Redesigning a minibinder against ribosomal RNA methyltransferase H

Our target was ribosomal RNA large subunit methyltransferase H from Campylobacterales, an enzyme that methylates RNA in the bacterial ribosome.

The target sequence was: MKIHIFTISKGADSMFLESSKHYLDSIKGFNVSVEVQDIWTKNVAKAQKADSNVARVSYTQAFSKHLDSKSILLDAGGKKYDSINFAKNLEHCLQNGGAKFFIAGAFGFESNLLKAHNCVSLSDLTLSHSLAKIVLLEQIYRAISIINKHPYHK

The starting binder, 65 residues long, was: SSSRDRRLFREFRDLFRKYVRRHPDEGNEEIQDLRSIFELAASGDDRRFARHLMIIGMRFMRKNS

A model of the two together, with the target as the first chain:
């Protein structure tokens, strides 16, 4: 069972590096593989110095080969889930070929992309992208723990 | 919340204020991370996870003060 996390990030060391490794190792203990891909292109780097719309387009372009109908965009305006419902939805994804999560750069996603995909909110607060990443890993770990204690078989 | 949680939050806040004065770069990604930790901790949501993040943030700020 595989989960992909795609981010707009240089992938440099962050203060969360050790905690991120801990969550990834813990999730692997449940036979679930999480792969994090930090994407930083020359187009993204250049677009960060332009206006916010140019930046958002650069994120869409950077994600384009990974986006599909099963993709989940993390956005503050997305659907909120409690821990049990998040676990149920994640289990359905894993039973149906896996899950893909996308974290935009600092300016967020294009509105057209948000309308075309499933969107999930991790918090009412606007989180930095590095913090959103560690929050997502913690939520996935919590969800996998729930699934392994209380599988939702139909 | 416990008196230890309030003490930790005050310590984080005071370190963060000092750190921001010494590192006034608006585009600094670490400042954005620390601010997000502060706002999450102040919200009262997910207190155990917020405590964990504050400890990480304070360790970072002390190393890079």

The site brought together two stretches of the target, Asp13 to Tyr23 and Leu125 to Arg142, with Tyr152 and Lys154 nearby. It offered nonpolar side chains such as Met15, Phe16 and Leu131, alongside polar Ser128 and charged Glu138 and Arg142. The binder faced it with its second and third helices and the loop between them.

Every binding verdict here came from assessing the interface of a predicted structure, and nothing was measured. Each mutant was made from, and compared with, the best design so far, which we will call the parent.

Mutant 1. We begin with Glu29→Phe and Leu40→Met in the binder's second helix. Glu29 had no lasting contact with the target, and Leu40 only grazed its Leu125. The predicted effect was much weaker binding. No reliable bound arrangement emerged, and such sparse original contacts did not explain why.

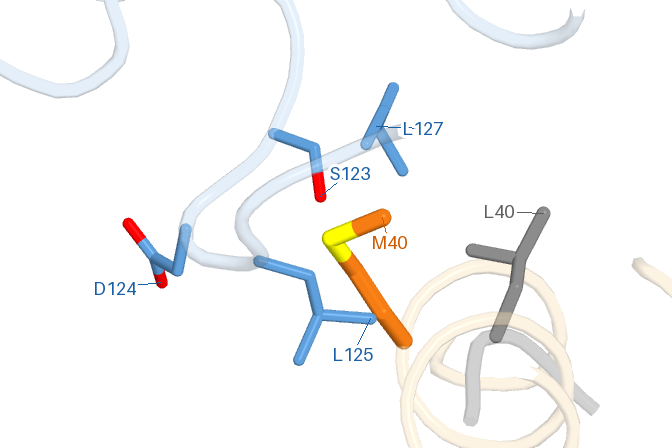
Leu40→Met overlaid on the parent's pose near target Leu125 and Leu127, with the old side chain gray, the new one orange and target residues blue. Only one of the repeated predictions is pictured each time, with dashes for its possible hydrogen bonds; the discussion ignores those that don't recur across predictions.

Mutant 2. Next came Ser36→Met and Glu39→Asn. Ser36 had hydrogen-bonded to the backbone of target Ser128 and touched Leu131, while Glu39 brushed Leu125 and Thr126. Compared with the parent, this binder showed a loss of predicted affinity. Met36 lay against target Leu127, Ser128 and Leu131, but had no hydroxyl for the hydrogen bond, and the binder's Asp46 lost its salt bridge to Arg142. The added nonpolar contact may not have repaid those losses.

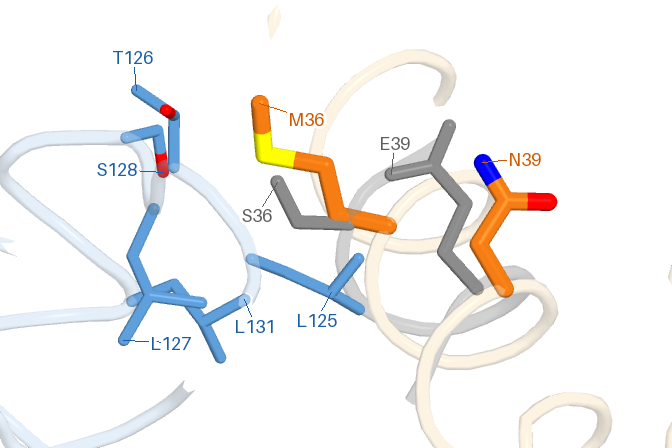
Ser36→Met and Glu39→Asn beside target Leu125 through Ser128 and Leu131.

Mutant 3. Leu53→Arg and Phe60→Ile altered the third helix, where Leu53 had rested on target Phe16, Leu131 and Ile134, and Phe60 on Met15. The modelled interaction suffered badly. Ile60 still reached Met15, but Arg53 traded its nonpolar partners for a salt bridge with target Glu138. Abandoning that hydrophobic patch plausibly cost more than the charge pair returned.

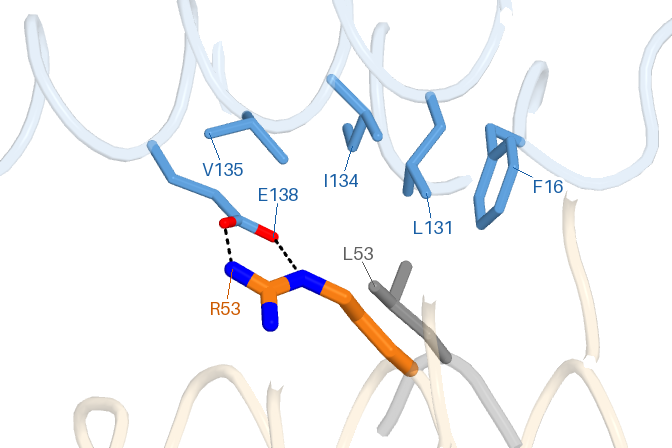
Leu53→Arg among target Phe16, Leu131, Ile134, Val135 and Glu138.

Mutant 4. Leu34→Thr and Phe60→Tyr changed two residues that had both leaned on target Met15. Here is what they did in the prediction: they lowered affinity sharply. The binder found no convincing placement. Threonine is shorter, more polar and less suited to a helix than leucine, so it may have covered the methionine poorly, though the two replacements could not be separated.

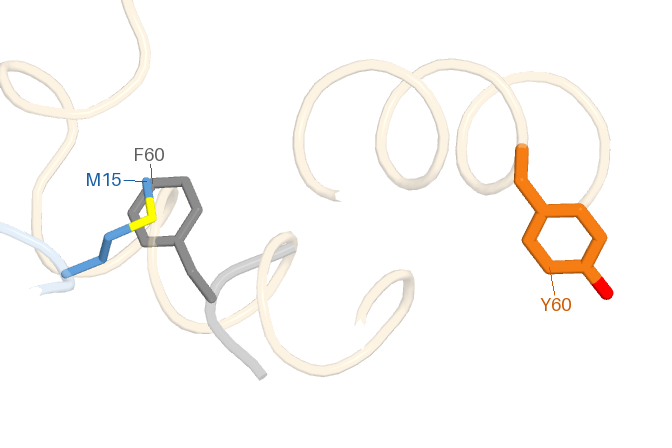
Phe60→Tyr overlaid on the parent's pose beside target Met15.

Mutant 5. Glu29→Pro, at a position with no regular partner, came with Phe49→Met, where the ring had met target Tyr23, Ile134, Val135 and Glu138. With these present, the binder's predicted grip stayed about the same. Pro29 remained out of contact, and Met49 kept Val135 and Glu138, suggesting that a flexible nonpolar chain could stand in for the ring. We kept the parent.

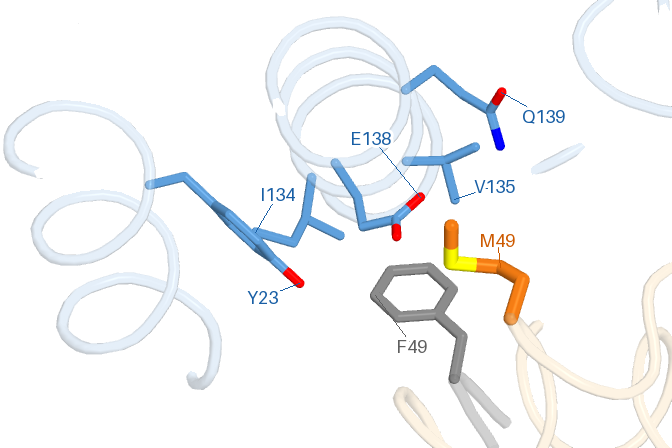
Phe49→Met near target Tyr23, Ile134, Val135 and Glu138.

Mutant 6. Phe49→His and Phe60→Leu replaced the ring beside target Val135 and the ring on Met15. The expected effect was far weaker binding, and the complex could not be modelled with confidence. Histidine may have been too polar for its surroundings, or leucine too small to cover Met15.

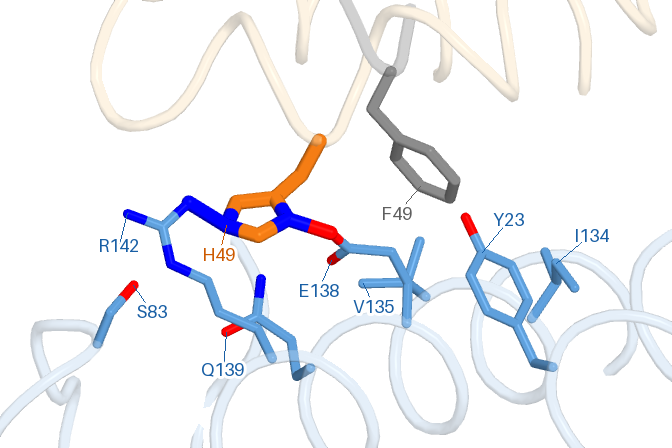
Phe49→His with target Tyr23, Ile134, Val135, Glu138 and Arg142.

Mutant 7. Asp46→Asn was paired with Phe60→Asp. In the binder's loop, Asp46 had formed a salt bridge with target Arg142 while sitting near the like-charged Glu138, and Phe60 had covered Met15. Relative to the parent, computed affinity fell steeply, with no dependable binding geometry. Asparagine lacked the charge for the bridge, and aspartate was presumably a poor neighbor for a greasy methionine.

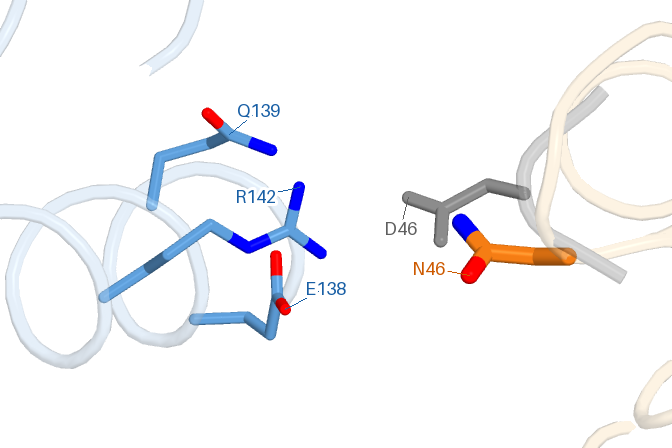
Asp46→Asn overlaid on the parent's pose near target Glu138, Gln139 and Arg142.

Mutant 8. Now consider Asp33→Asn with Leu53→Tyr. Asp33 had touched target Met15 and Phe16 and hydrogen-bonded to Ser128, and Leu53 had sat on Phe16, Leu131 and Ile134. The predicted interaction was essentially unaffected, so the parent stayed. Asn33 preserved the aspartate's contacts. Tyr53 lay on target Leu131, Ile134 and Val135 and hydrogen-bonded to Glu138, while the binder's Asp46 lost its salt bridge. Gains and losses may have cancelled.

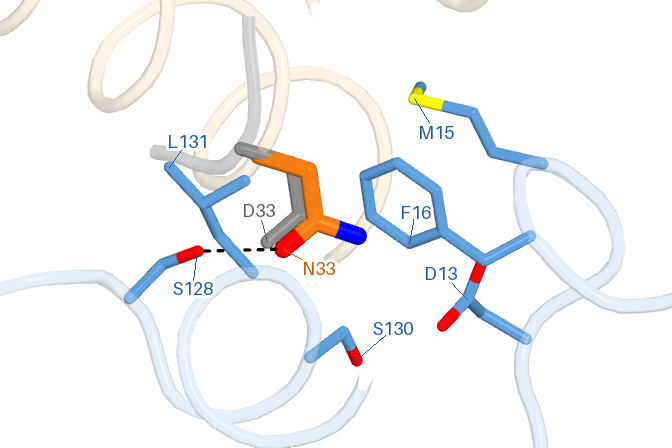
Asp33→Asn among target Met15, Phe16, Ser128, Ser130 and Leu131.

Mutant 9. Asp33→Glu lengthened the hydrogen-bond partner of target Ser128, and Leu34→Phe enlarged a residue touching Met15. Together they greatly reduced modelled affinity. Phe34 still met Met15, but Glu33 left Phe16 and bonded to target Ser130 instead, and the binder's Ser36 lost its bond to the Ser128 backbone. The extra bulk seemed to disturb the fit along that loop.

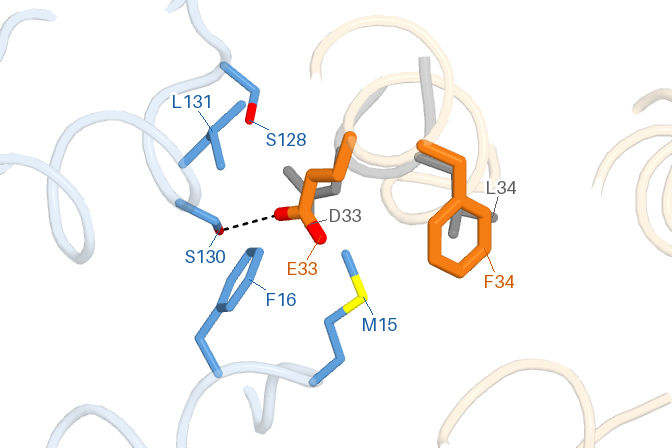
Asp33→Glu and Leu34→Phe near target Met15, Phe16, Ser128 and Ser130.

Mutant 10. Leu34→Phe returned, now with Leu40→Ala. The leucines had touched target Met15 and, faintly, Leu125, respectively. With this pair, the binder's hold was predicted to loosen drastically, and no trustworthy complex formed. Phe34 was the common element with mutant 9, which cast suspicion on the ring, although alanine may also have left a gap.

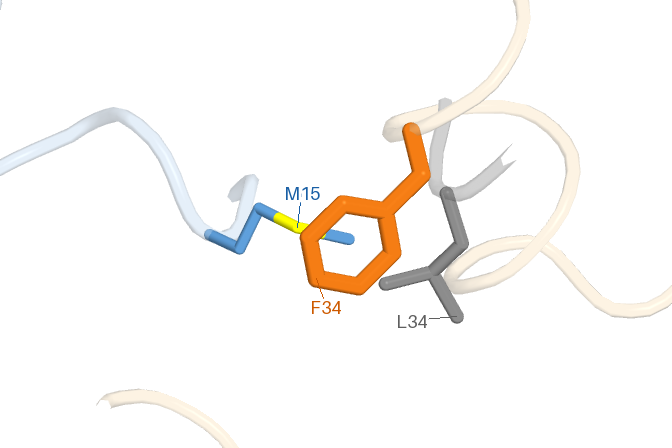
Leu34→Phe overlaid on the parent's pose next to target Met15.

Mutant 11. Asp46→Ser and Leu53→Pro replaced the partner of target Arg142 and the leucine on Phe16, Leu131 and Ile134. The computed effect was much weaker binding, with the binder's position left uncertain. Proline lacks a backbone amide hydrogen and probably distorted the third helix, while serine could not supply a salt bridge.

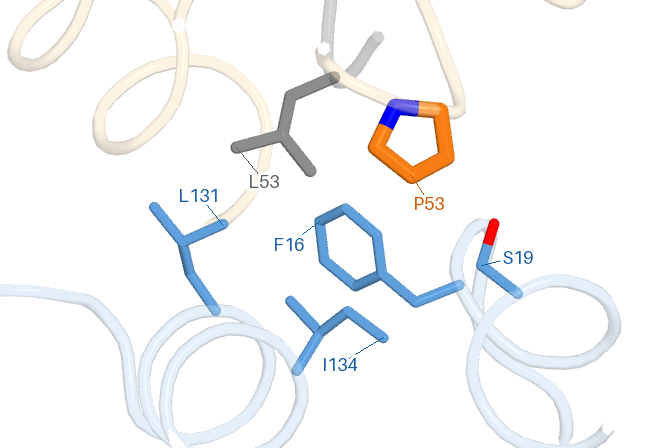
Leu53→Pro overlaid on the parent's pose among target Phe16, Ser19, Leu131 and Ile134.

Mutant 12. Asp33→Asn returned alongside His52→Arg. Asp33 had bridged target Met15, Phe16 and Ser128, and His52 had hydrogen-bonded to Ser19. Against the parent, this binder showed a large gain in predicted affinity. Asn33 kept its partners, Arg52 formed a salt bridge with target Glu138, and the binder's Glu30 gained a hydrogen bond to the Met15 backbone. Asp46 also no longer sat close to Glu138. Unlike Arg53 earlier, this arginine reached the acid without sacrificing a hydrophobic side chain, a plausible advantage, though Asn33 may have contributed. Both replacements went into the new parent.

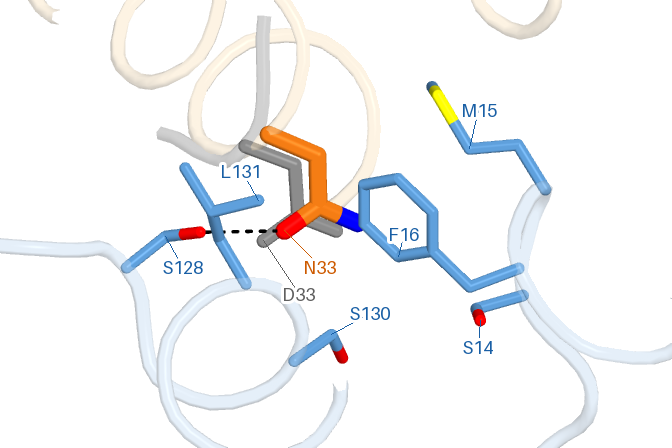
Asp33→Asn beside target Met15, Phe16, Ser128 and Leu131.

Mutant 13. Glu30→Tyr and Asp46→Trp followed. Glu30 had lain against target Met15 and bonded to its backbone, and Asp46 had paired with Arg142. The computed interaction suffered severely, yielding no credible docked structure. Swapping acids for bulky rings probably removed polar anchors at both ends of the site.

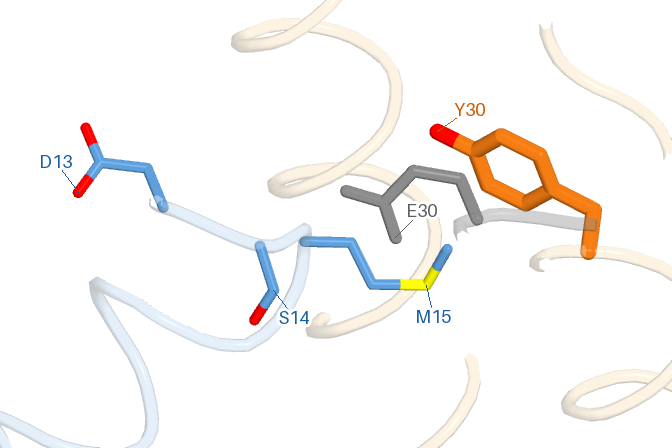
Glu30→Tyr overlaid on the parent's pose near target Asp13, Ser14 and Met15.

Mutant 14. Leu34→Tyr changed a contact with target Met15, and Glu39→Arg reversed a charge that skimmed Leu125 and Thr126. The pair cut predicted affinity sharply. Both new residues kept those neighbors, yet the binder's Arg52 lost its salt bridge to Glu138. The local contacts did not explain this, although a larger residue at 34 might have shifted the binder.

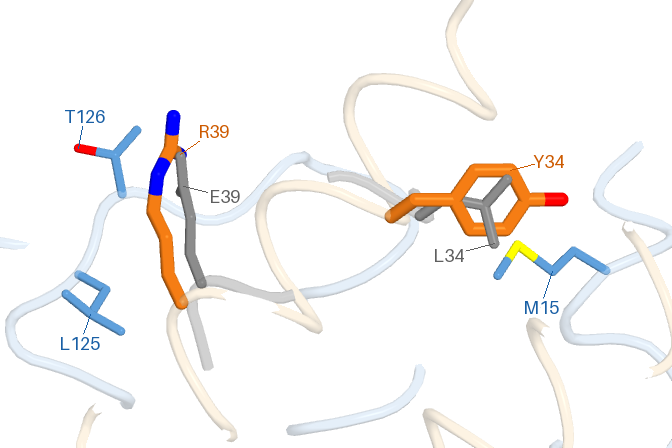
Leu34→Tyr and Glu39→Arg with target Met15, Leu125 and Thr126.

Mutant 15. Glu30→Met and Ser36→Thr replaced the residues bonded to the target backbone at Met15 and Ser128. With these in place, the modelled hold loosened greatly. Met30 spread over target Asp13, Ser14 and Met15, and Thr36 still touched Leu131, but both backbone bonds vanished. Threonine retained a hydroxyl, so perhaps its extra methyl group spoiled the geometry.

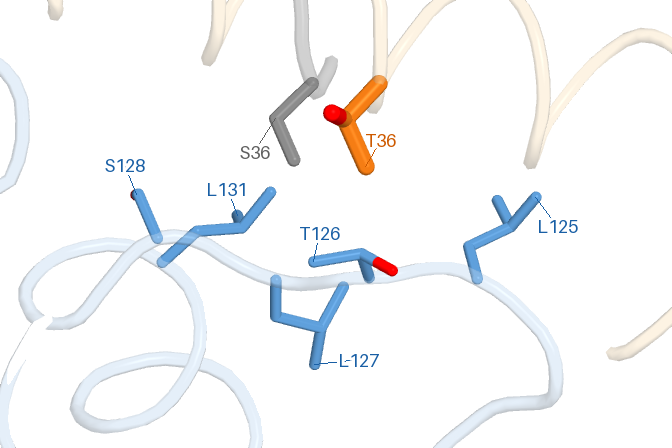
Ser36→Thr beside target Leu125 through Ser128 and Leu131.

Mutant 16. Asn33→His came with Leu53→Tyr. Asn33 had contacted target Met15, Phe16 and Ser128, and Leu53, in this parent, had rested on Phe16 and Leu131. The expected result was far weaker binding. His33 bonded to target Ser128 and Ser130, and Tyr53 to Glu138, but both left Phe16, as did the binder's Ile37. Uncovering that ring may have outweighed the new hydrogen bonds. Tyr53 had been tolerated in mutant 8, which pointed toward histidine, although the background differed.

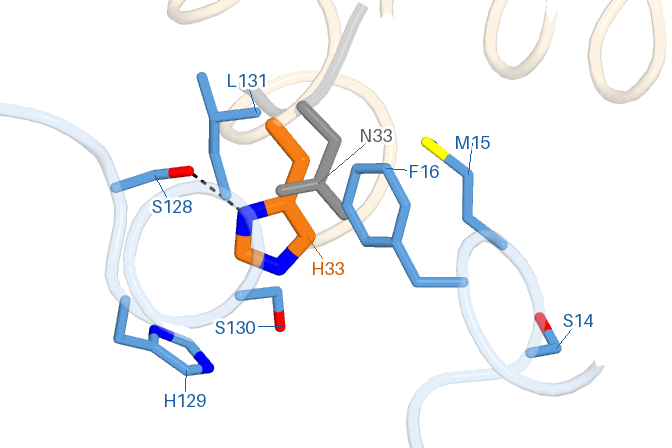
Asn33→His among target Met15, Phe16, Ser128, His129 and Ser130.

Mutant 17. Leu40→Phe and Ser43→Thr enlarged two residues facing target Leu125, which Leu40 had leaned on and Ser43 had only brushed. Compared with the parent, this binder gained predicted affinity. Phe40 lightly touched target Leu125 and Leu127, while Thr43 settled against Leu125, perhaps helped by its methyl group. Farther away, the binder's Arg48 hydrogen-bonded to the backbone of target Lys154, and Arg52 to Tyr152. Neither replacement could be credited alone, and both entered the new parent.

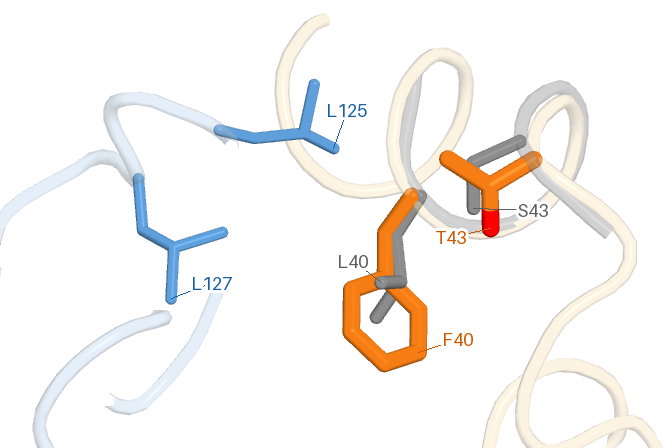
Leu40→Phe and Ser43→Thr next to target Leu125 and Leu127.

Mutant 18. Glu39→Asp shortened a residue grazing target Leu125, and Phe60→Tyr added a hydroxyl to the ring on Met15. The modelled interaction was about unchanged, and we retained the parent. Both contacts persisted, suggesting that tyrosine could do phenylalanine's job. In hindsight, that made Thr34 the likelier problem in mutant 4.

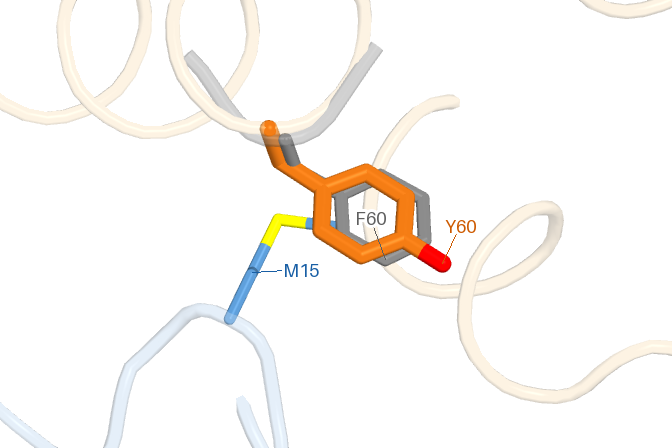
Phe60→Tyr beside target Met15.

Mutant 19. Asn33→Leu and Phe49→Glu replaced the residue hydrogen-bonded to target Ser128 and the ring lying on Val135 and Glu138. They lowered computed affinity by a wide margin. Leu33 kept target Met15 and Phe16 but could not bond to Ser128. Glu49 hydrogen-bonded to Tyr23 yet put a negative charge beside Glu138, and the binder's Arg52 lost its salt bridge. Repulsion and the missing polar links probably both mattered.

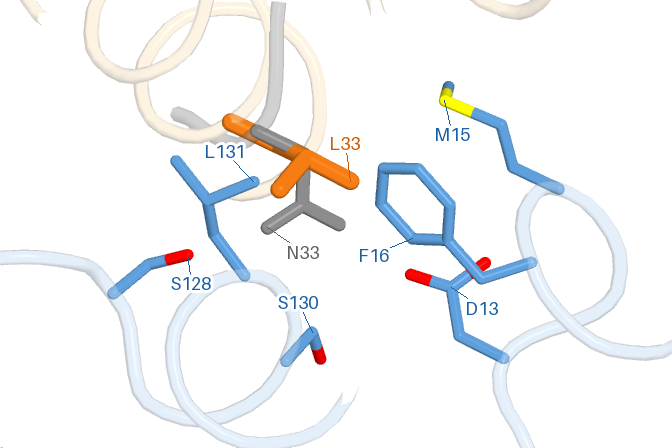
Asn33→Leu among target Met15, Phe16, Ser128, Ser130 and Leu131.

The best design overall was therefore mutant 17, carrying Asp33→Asn, Leu40→Phe, Ser43→Thr and His52→Arg. It was predicted to bind far better than the starting design, through a confidently modelled interface.

Its sequence was: SSSRDRRLFREFRDLFRKYVRRHPDEGNEEIQNLRSIFEFAATGDDRRFARRLMIIGMRFMRKNS

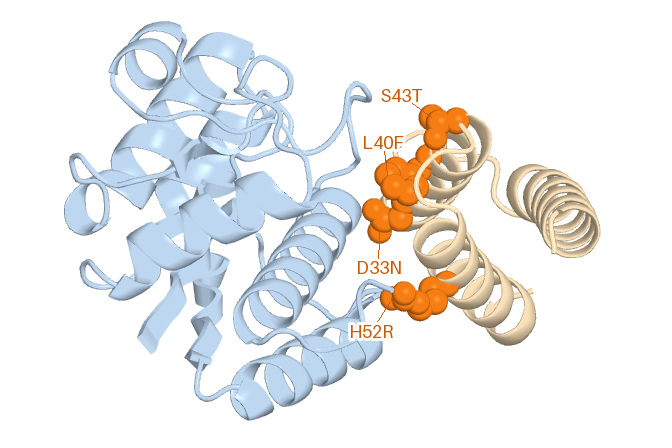
The final complex, with the target pale blue, the binder pale orange and the side chains that differ from the start as orange spheres.

So what did this target want? Because replacements came in pairs, the lessons are inferences. The predictions favored nonpolar cover for target Met15, Phe16 and Leu131, supplied by the binder's Leu34, Ile37, Leu53, Ile56 and Phe60, although positions 37 and 56 were never varied. Position 34 did best as leucine, position 60 as an aromatic ring, and position 49, beside target Val135, as phenylalanine or methionine. Phe40 with Thr43 suited the edge at target Leu125.

Around that core, the predictions favored precisely sized polar residues: Glu30 for the target's Met15 backbone, and Asn33 and Ser36 for its Ser128. They also favored complementary charges, with the binder's Arg52 facing Glu138 and Asp46 facing Arg142, while Arg48 reached the Lys154 backbone. They disfavored larger side chains at binder positions 33, 34 and 36, charges in place of the nonpolar residues at 49, 53 and 60, and proline in the middle of the third helix.